Q: The target is a thermonuclease family protein from Methylotenera sp.: MKIHSNPILLVAFLSLLATSTAQAFTVEVRRVHDGDTIQVLSDTLPMPLANMAVRLRGIDTPELAGKCPAEKAKAKLATAYLKGLVKQGDVLTLNNPKWDKYGGRIDADVTWRDVDLAQAMIAAGYAVPYFGKGAKNDWCAP

The starting binder is a nanobody: QVQLVESGGGLVQVGGSLRLSCVVSGSVSNILSMGWYRQAPGKRREMVADILPNGVTIYAGSVKGRFTISRDNAKKTSYLQMNNVKPEDTGVYYCRLVLSTPYWGQGTQVTVSS

Modelled complex:
């Protein structure tokens, strides 16, 4: 009679560890679109699906097509700051990515060189926290 | 802890020049940017210039072409060279350092007189 150690129990523990990595993946920067959106290239999807936009979760930034000259000016500065941090070919880590149904966009917690990009934009004064509830910031206010 | 000390403010005539300095003291690593903001009486604090670790500079439209931001990494110092100053450049100038959170100096007054 053979008595086997049960390797299934070891595989089950490894499966639990793998679930934490299934929510993160890496993409390559193509270009910064604006202060909260980066165009990226996925190395795991075929073209054209490999081309996607990543939105920095948890922030609101001024819009380039904003309602007033003040918002448009702030949006250009926010865009320039993010362009100054990340360059074409840089690798981003996307954590907890979620697809946007209509935009080909991924909402994610985005890390660049161990830096949380949403947090960096807030710390630099180009973004405010926003989690999708309530009114957005009035970027036209003085 | 991290401290920022601005210097170089003062009175300057319209069309003149002034150089601001900001020295970072304390143990710092992983600086994301150094920058300058200003606040005129009755107005919000506004961005003037930023400089990033790779040397990229960003200027507010109102100062572009007249002001130059630079830094000396060995001295942990940023500089704002203000040329061809205008009355609207009057205000308190704040140095800002970005790590994981922002750090601010106490500010230095710049007054442009005609």
């Amino acid at each position: 009679m053979k008595i086997h150690s049960n390797p299934i129990l070891l595989v089950a523990f490894l499966s639990l560890l793998a679930t934490s990595t299934a929510q993160a993946f890496t993409v390559e920067v193509r270009r910064v679109h604006d202060g909260d959106t980066i165009q990226v290239l996925s190395d795991t999807l075929p073209m054209p699906l490999a081309n996607m936009a990543v939105r920095l979760r948890g922030i609101d930034t001024p819009e380039l097509a904003g309602k007033c000259p003040a918002e448009k000016a702030k949006a250009k500065l926010a865009t320039a700051y993010l362009k100054g941090l990340v360059k074409q070919g840089d690798v981003l880590t996307l954590n907890n990515p979620k697809w946007d149904k209509y935009g080909g966009r991924i909402d994610a917690d985005v890390t660049w060189r161990d830096v949380d990009l949403a947090q960096a934009m807030i710390a630099a004064g180009y973004a405010v926290p926003y989690f999708g509830k309530g009114a957005k910031n009035d970027w036209c206010a003085p | 802890q991290v401290q920022l000390v601005e210097s170089g403010g003062g009175l300057v005539q319209v069309g003149g020049s002034l150089r601001l300095s900001c020295v970072v003291s304390g143990s710092v690593s992983n600086i994301l940017s150094m920058g300058w903001y200003r606040q005129a009486p009755g107005k919000r604090r506004e961005m003037v210039a930023d400089i990033l670790p790779n040397g990229v500079t960003i200027y507010a439209g109102s100062v572009k072409g007249r002001f130059t931001i630079s830094r000396d990494n060995a001295k942990k110092t940023s500089y704002l060279q203000m040329n061809n100053v205008k009355p609207e450049d009057t205000g308190v100038y704040y140095c800002r350092l970005v790590l994981s959170t922002p750090y601010w100096g106490q500010g230095t007054q710049v007054t442009v007189s005609s």

How does it sit, numbering each chain sequentially rather than by an antibody scheme?

A: All structures and binding effects here are predicted, not measured. The binder's CDR1 and CDR2 gather around a target helix carrying Tyr81, Gly84 and Leu85. CDR3 covers target Ala123 and Ala124, at the end of another helix. From the framework, Tyr37 and Arg44 hydrogen-bond to the backbone of target Ala124 and Pro142, respectively.

Q: In CDR3, Ser100 grazes target Ala123 and Pro102 rests on it. What would you anticipate from Ser100Tyr with Pro102Ser?

A: Essentially no change in predicted binding, so the start remains the working design. Tyr100's backbone hydrogen-bonds to target Gln119, Ser102 bonds to the backbone of target Ala123, and binder Leu32 gains contact with target Ala120. These gains may merely offset the lost proline packing.

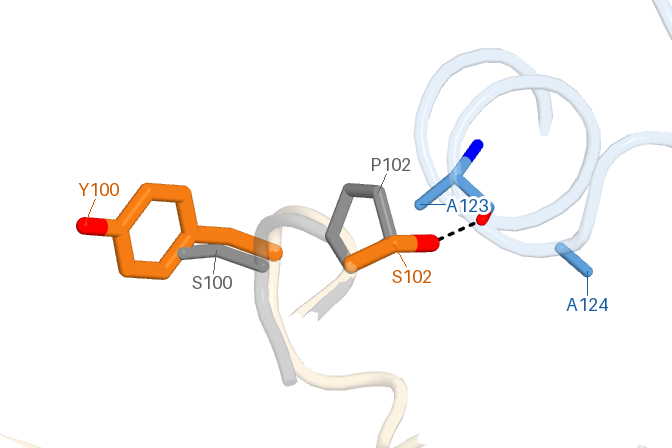
Ser100Tyr and Pro102Ser beside target Ala123 and Ala124, with old side chains gray, new ones orange and target residues blue. Dashes in these pictures mark polar contacts in a single prediction; the text counts only contacts that most of the models share.

Q: In CDR2, Leu52 lies against target Tyr81, Gly84 and Leu85, and Ile58 against Ala80 and Tyr81. Leu52Ile with Ile58Met: gain, loss, or wash?

A: A predicted loss. The mutant cannot be placed reliably, so contacts do not reveal which swap is responsible.

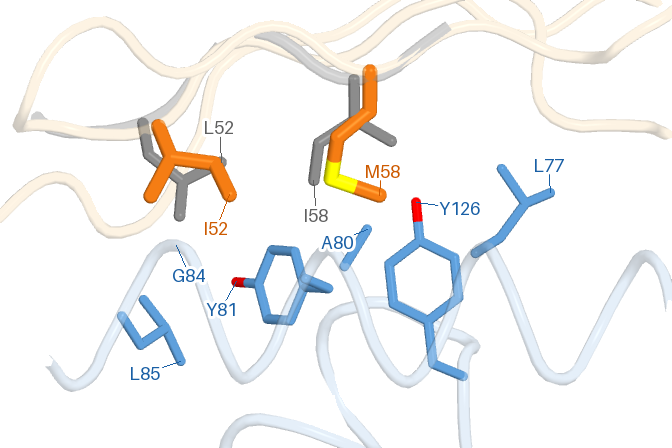
Leu52Ile and Ile58Met with target Ala80, Tyr81, Gly84 and Leu85.

Q: Ser33 in CDR1 touches and hydrogen-bonds to target Tyr81, while Asn54 in CDR2 bonds to the backbone of target Gly84. How does Ser33Asn with Asn54Met affect the favourability of binding?

A: It is computed to fall sharply, leaving the binding geometry uncertain. Both swaps alter hydrogen-bonding side chains along the same helix, so either could be costly.

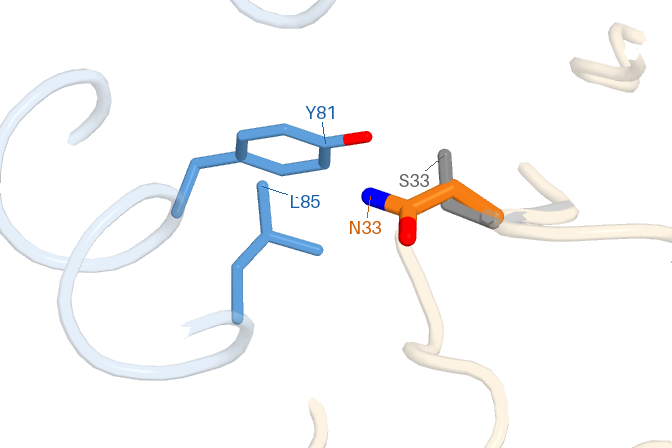
Ser33Asn overlaid on the working design's pose, near target Tyr81 and Leu85.

Q: Tyr59 in CDR2 brushes target Leu77. Arg96 in CDR3 sits against target Ala124 and bonds to its backbone. Is Tyr59Phe with Arg96Lys beneficial, detrimental, or neutral?

A: Strongly beneficial in the prediction, and both swaps enter the working design. Lys96 stays against target Ala124 and hydrogen-bonds to the backbone of Ala123 as well as Ala124. Phe59 still only brushes target Leu77, and binder Met47 loses its contact there. Lysine's ammonium group plausibly suits the exposed carbonyls at a helix end, though neither swap is tested alone.

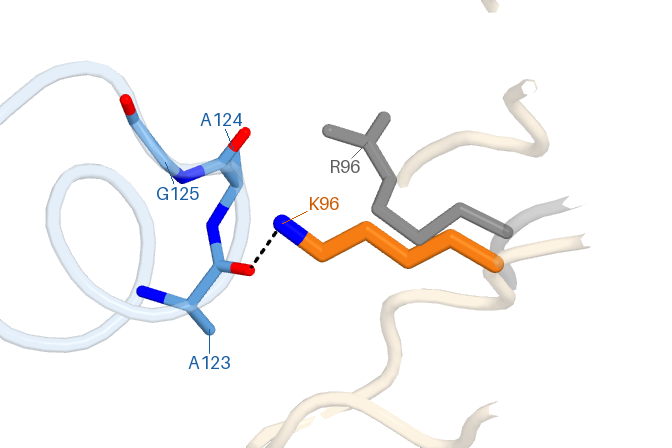
Arg96Lys with target Ala123, Ala124 and Gly125.

Q: Binder Ile58 leans on target Ala80 and Tyr81. What would you expect from Ile58Phe?

A: A large predicted decline, with no dependable pose. A rigid aromatic ring may be too bulky for this spot on the helix.

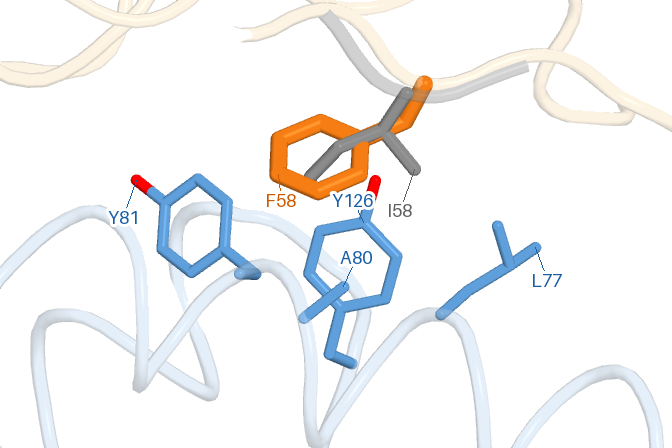
Ile58Phe among target Leu77, Ala80, Tyr81 and Tyr126.

Q: Asp50 in CDR2 touches and hydrogen-bonds to target Tyr126. In CDR3, Lys96 bonds to target Ala123 and Ala124, and Thr101 skims Ala123. Asp50Tyr, Lys96Arg and Thr101Leu together: gain, loss, or wash?

A: A heavy loss, as modelled, and the new contacts are unresolved. Replacing the aspartate or undoing the lysine could each matter, but the swaps cannot be separated here.

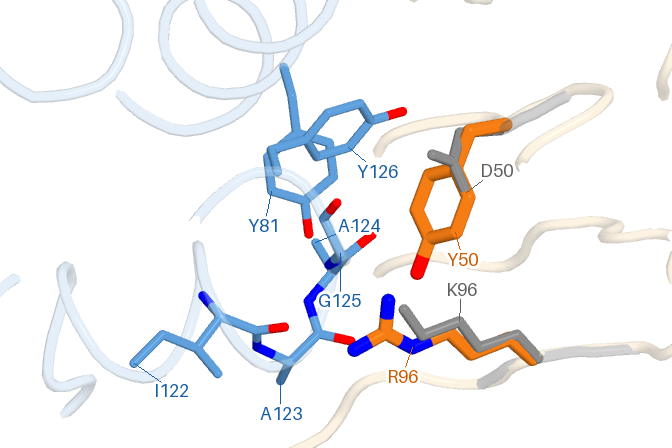
Asp50Tyr and Lys96Arg overlaid on the working design's pose, near target Tyr81, Ala123, Ala124 and Tyr126.

Q: Val98 in CDR3 nestles against target Ala123 and Ala124. What does Val98Leu do to the favourability of binding?

A: It drops steeply in the prediction, and no clear arrangement emerges. Alanines offer a shallow surface close to the backbone, so a longer side chain may push the partners apart.

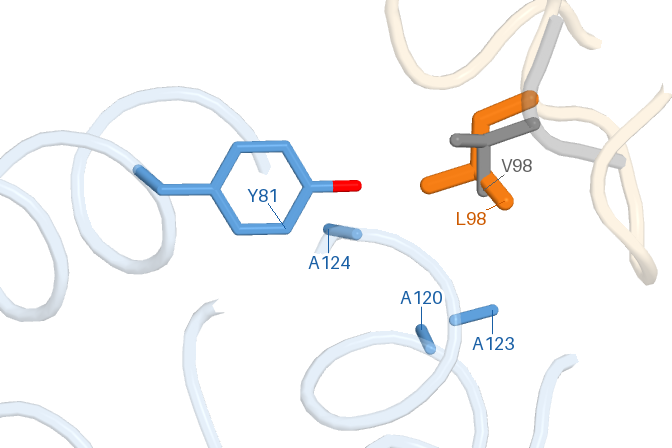
Val98Leu with target Tyr81, Ala120, Ala123 and Ala124.

Q: Binder Ser33 and Asp50 hydrogen-bond to target Tyr81 and Tyr126, respectively. Which label fits Ser33Asn with Asp50Tyr: beneficial, detrimental, or neutral?

A: Predicted to be highly detrimental. There is no trustworthy pose to inspect, but larger side chains may lack room to bond with those tyrosines.

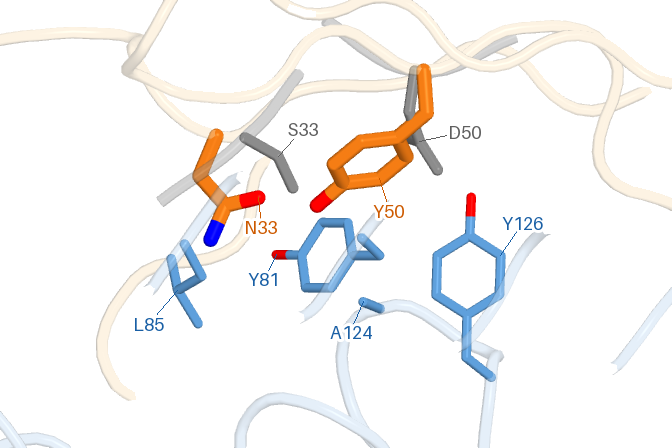
Ser33Asn and Asp50Tyr overlaid on the working design's pose, near target Tyr81 and Tyr126.

Q: Suppose only binder Asp50, the partner of target Tyr126, changes. What do you anticipate from Asp50Asn?

A: A large decline in computed binding, with the placement left uncertain. Asparagine is nearly the same size, which suggests that the carboxylate's charge or its strength as a hydrogen-bond acceptor matters.

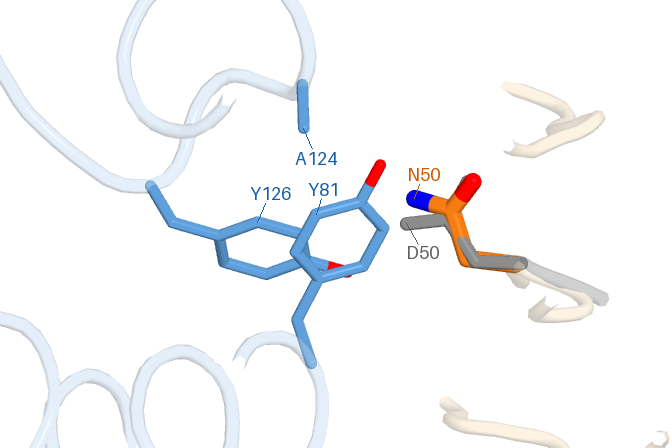
Asp50Asn overlaid on the working design's pose, near target Tyr81, Ala124 and Tyr126.

Q: Back to binder Val98, on target Ala123 and Ala124. Is Val98Met a gain, loss, or wash?

A: A major predicted loss, without a reliable pose. Flexible methionine fares poorly just as leucine does, so this site probably needs valine's short, branched shape.

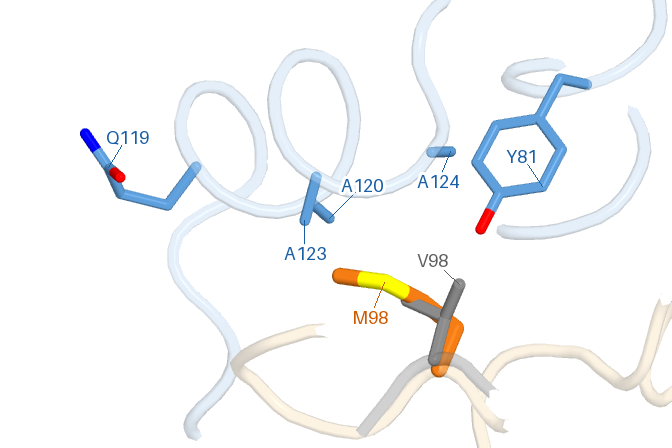
Val98Met with target Gln119, Ala120, Ala123 and Ala124.

Q: Binder Pro102 rests on target Ala123. How does the favourability of binding respond to Pro102Phe?

A: It is predicted to go far down. Phe102 still lies against target Ala123, so the contacts do not explain the drop.

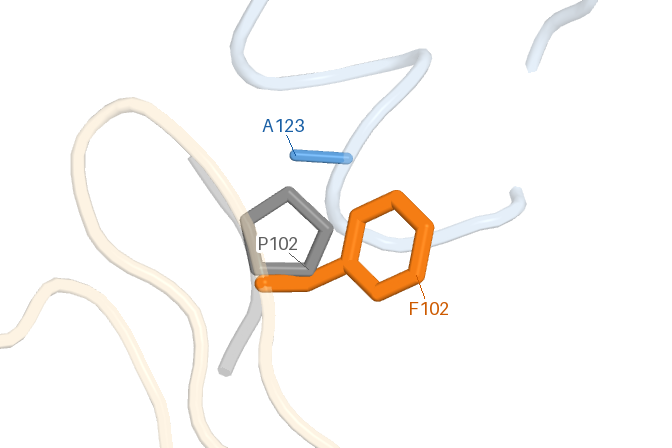
Pro102Phe beside target Ala123.

Q: Binder Leu52 covers target Tyr81, Gly84 and Leu85, while Lys96 bonds to the target backbone at Ala123 and Ala124. Would you call Leu52Tyr with Lys96Phe beneficial, detrimental, or neutral?

A: Severely detrimental, by prediction, and the pose is unsettled. Phenylalanine cannot supply lysine's side-chain hydrogen bonds, and tyrosine may crowd the helix. Either could contribute.

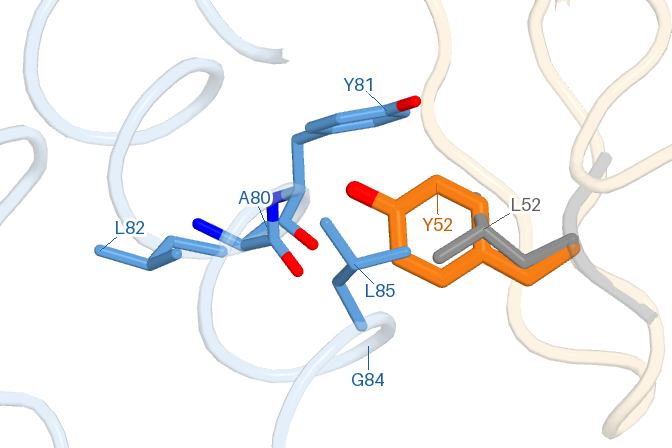
Leu52Tyr overlaid on the working design's pose, near target Tyr81, Gly84 and Leu85.

Q: Binder Ser33 bonds to target Tyr81, and Asn54 to the backbone of target Gly84. What should Ser33Ala with Asn54Arg bring?

A: A decline in modelled binding. Ala33 still touches target Tyr81 but loses the hydrogen bond. Arg54 gives up the Gly84 bond, lies against target Lys87 and forms a salt bridge with Asp90, while approaching the target's positive Arg113. Lost hydrogen bonds and charge repulsion may outweigh the salt bridge.

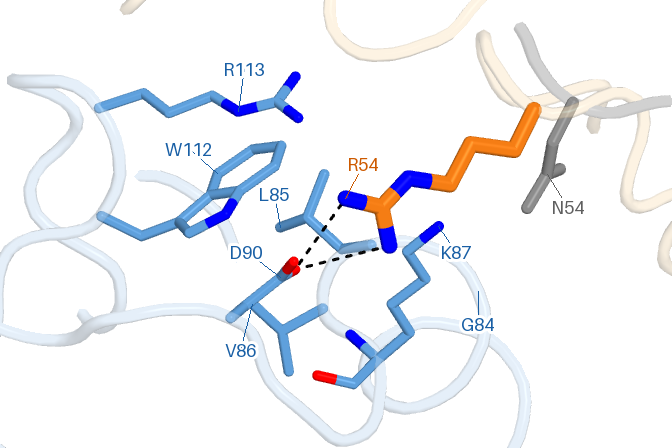
Asn54Arg with target Gly84, Lys87, Asp90 and Arg113.

Q: Binder Ile58 contacts target Ala80 and Tyr81. Ile58Leu: gain, loss, or wash?

A: A predicted gain, and it joins the working design. Leu58 touches the same target residues. Moving the branch point without adding bulk may let it fit the helix more comfortably.

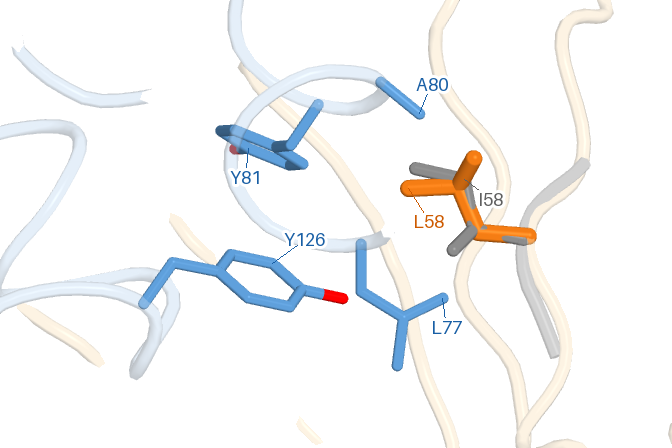
Ile58Leu among target Leu77, Ala80, Tyr81 and Tyr126.

Q: In CDR2, Leu52 sits on target Tyr81, Gly84 and Leu85, while Pro53 and Val56 have no consistent partner. How do Leu52Ile, Pro53Leu and Val56Thr together affect the favourability of binding?

A: It is computed to go up, and all three are kept. Ile52 retains the same contacts, Leu53 reaches target Trp112, and Thr56 finds no lasting contact. Binder Asn54 now rests on target Gly84 and bonds to it backbone to backbone, replacing its earlier bond. The new hydrophobic contact with tryptophan is a plausible cause, as is a loop freed from proline, but no swap is isolated.

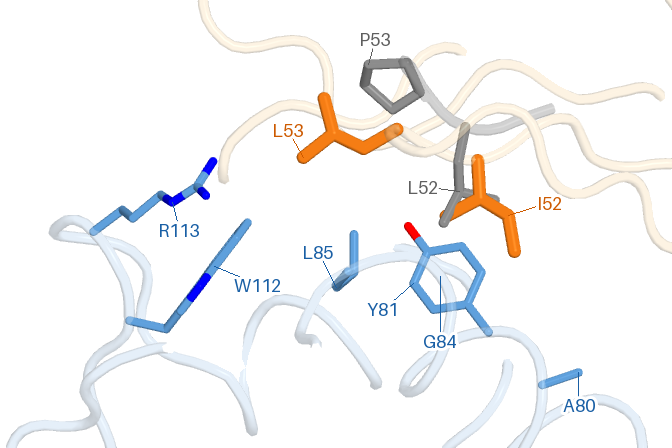
Leu52Ile and Pro53Leu with target Tyr81, Gly84, Leu85 and Trp112.

Q: Which design comes out best overall?

A: The one carrying Leu52Ile, Pro53Leu, Val56Thr, Ile58Leu, Tyr59Phe and Arg96Lys. It is predicted to bind far better than the start, with a confidently modelled interface.

Its sequence is: QVQLVESGGGLVQVGGSLRLSCVVSGSVSNILSMGWYRQAPGKRREMVADIILNGTTLFAGSVKGRFTISRDNAKKTSYLQMNNVKPEDTGVYYCKLVLSTPYWGQGTQVTVSS

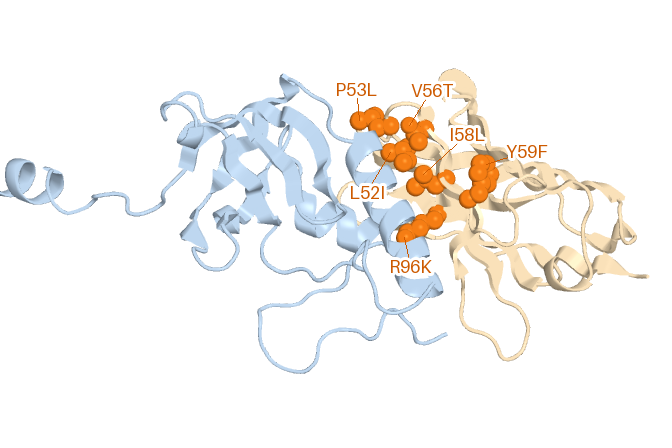
The whole final complex, with the target pale blue, the binder pale orange and side chains that differ from the start as orange spheres.

Q: What does this target want from a binder?

A: The predictions favor closely fitted aliphatic side chains: Ile52 and Leu58 along the target's Tyr81 helix, Leu32 on Leu85 and Val115, Leu53 on Trp112, and compact Val98 and Pro102 over the alanine patch. They also favor precise polar partners: Ser33 for target Tyr81, Asp50 for Tyr126, Asn54 at Gly84, and Lys96 at the backbone of Ala123 and Ala124, supported by framework Tyr37 and Arg44.

Single swaps argue against phenylalanine at binder positions 58 and 102, longer side chains at 98, and neutralizing Asp50. Combined swaps suggest, less firmly, keeping Ser33 and avoiding aromatics at 52 and 96 and long side chains at 54.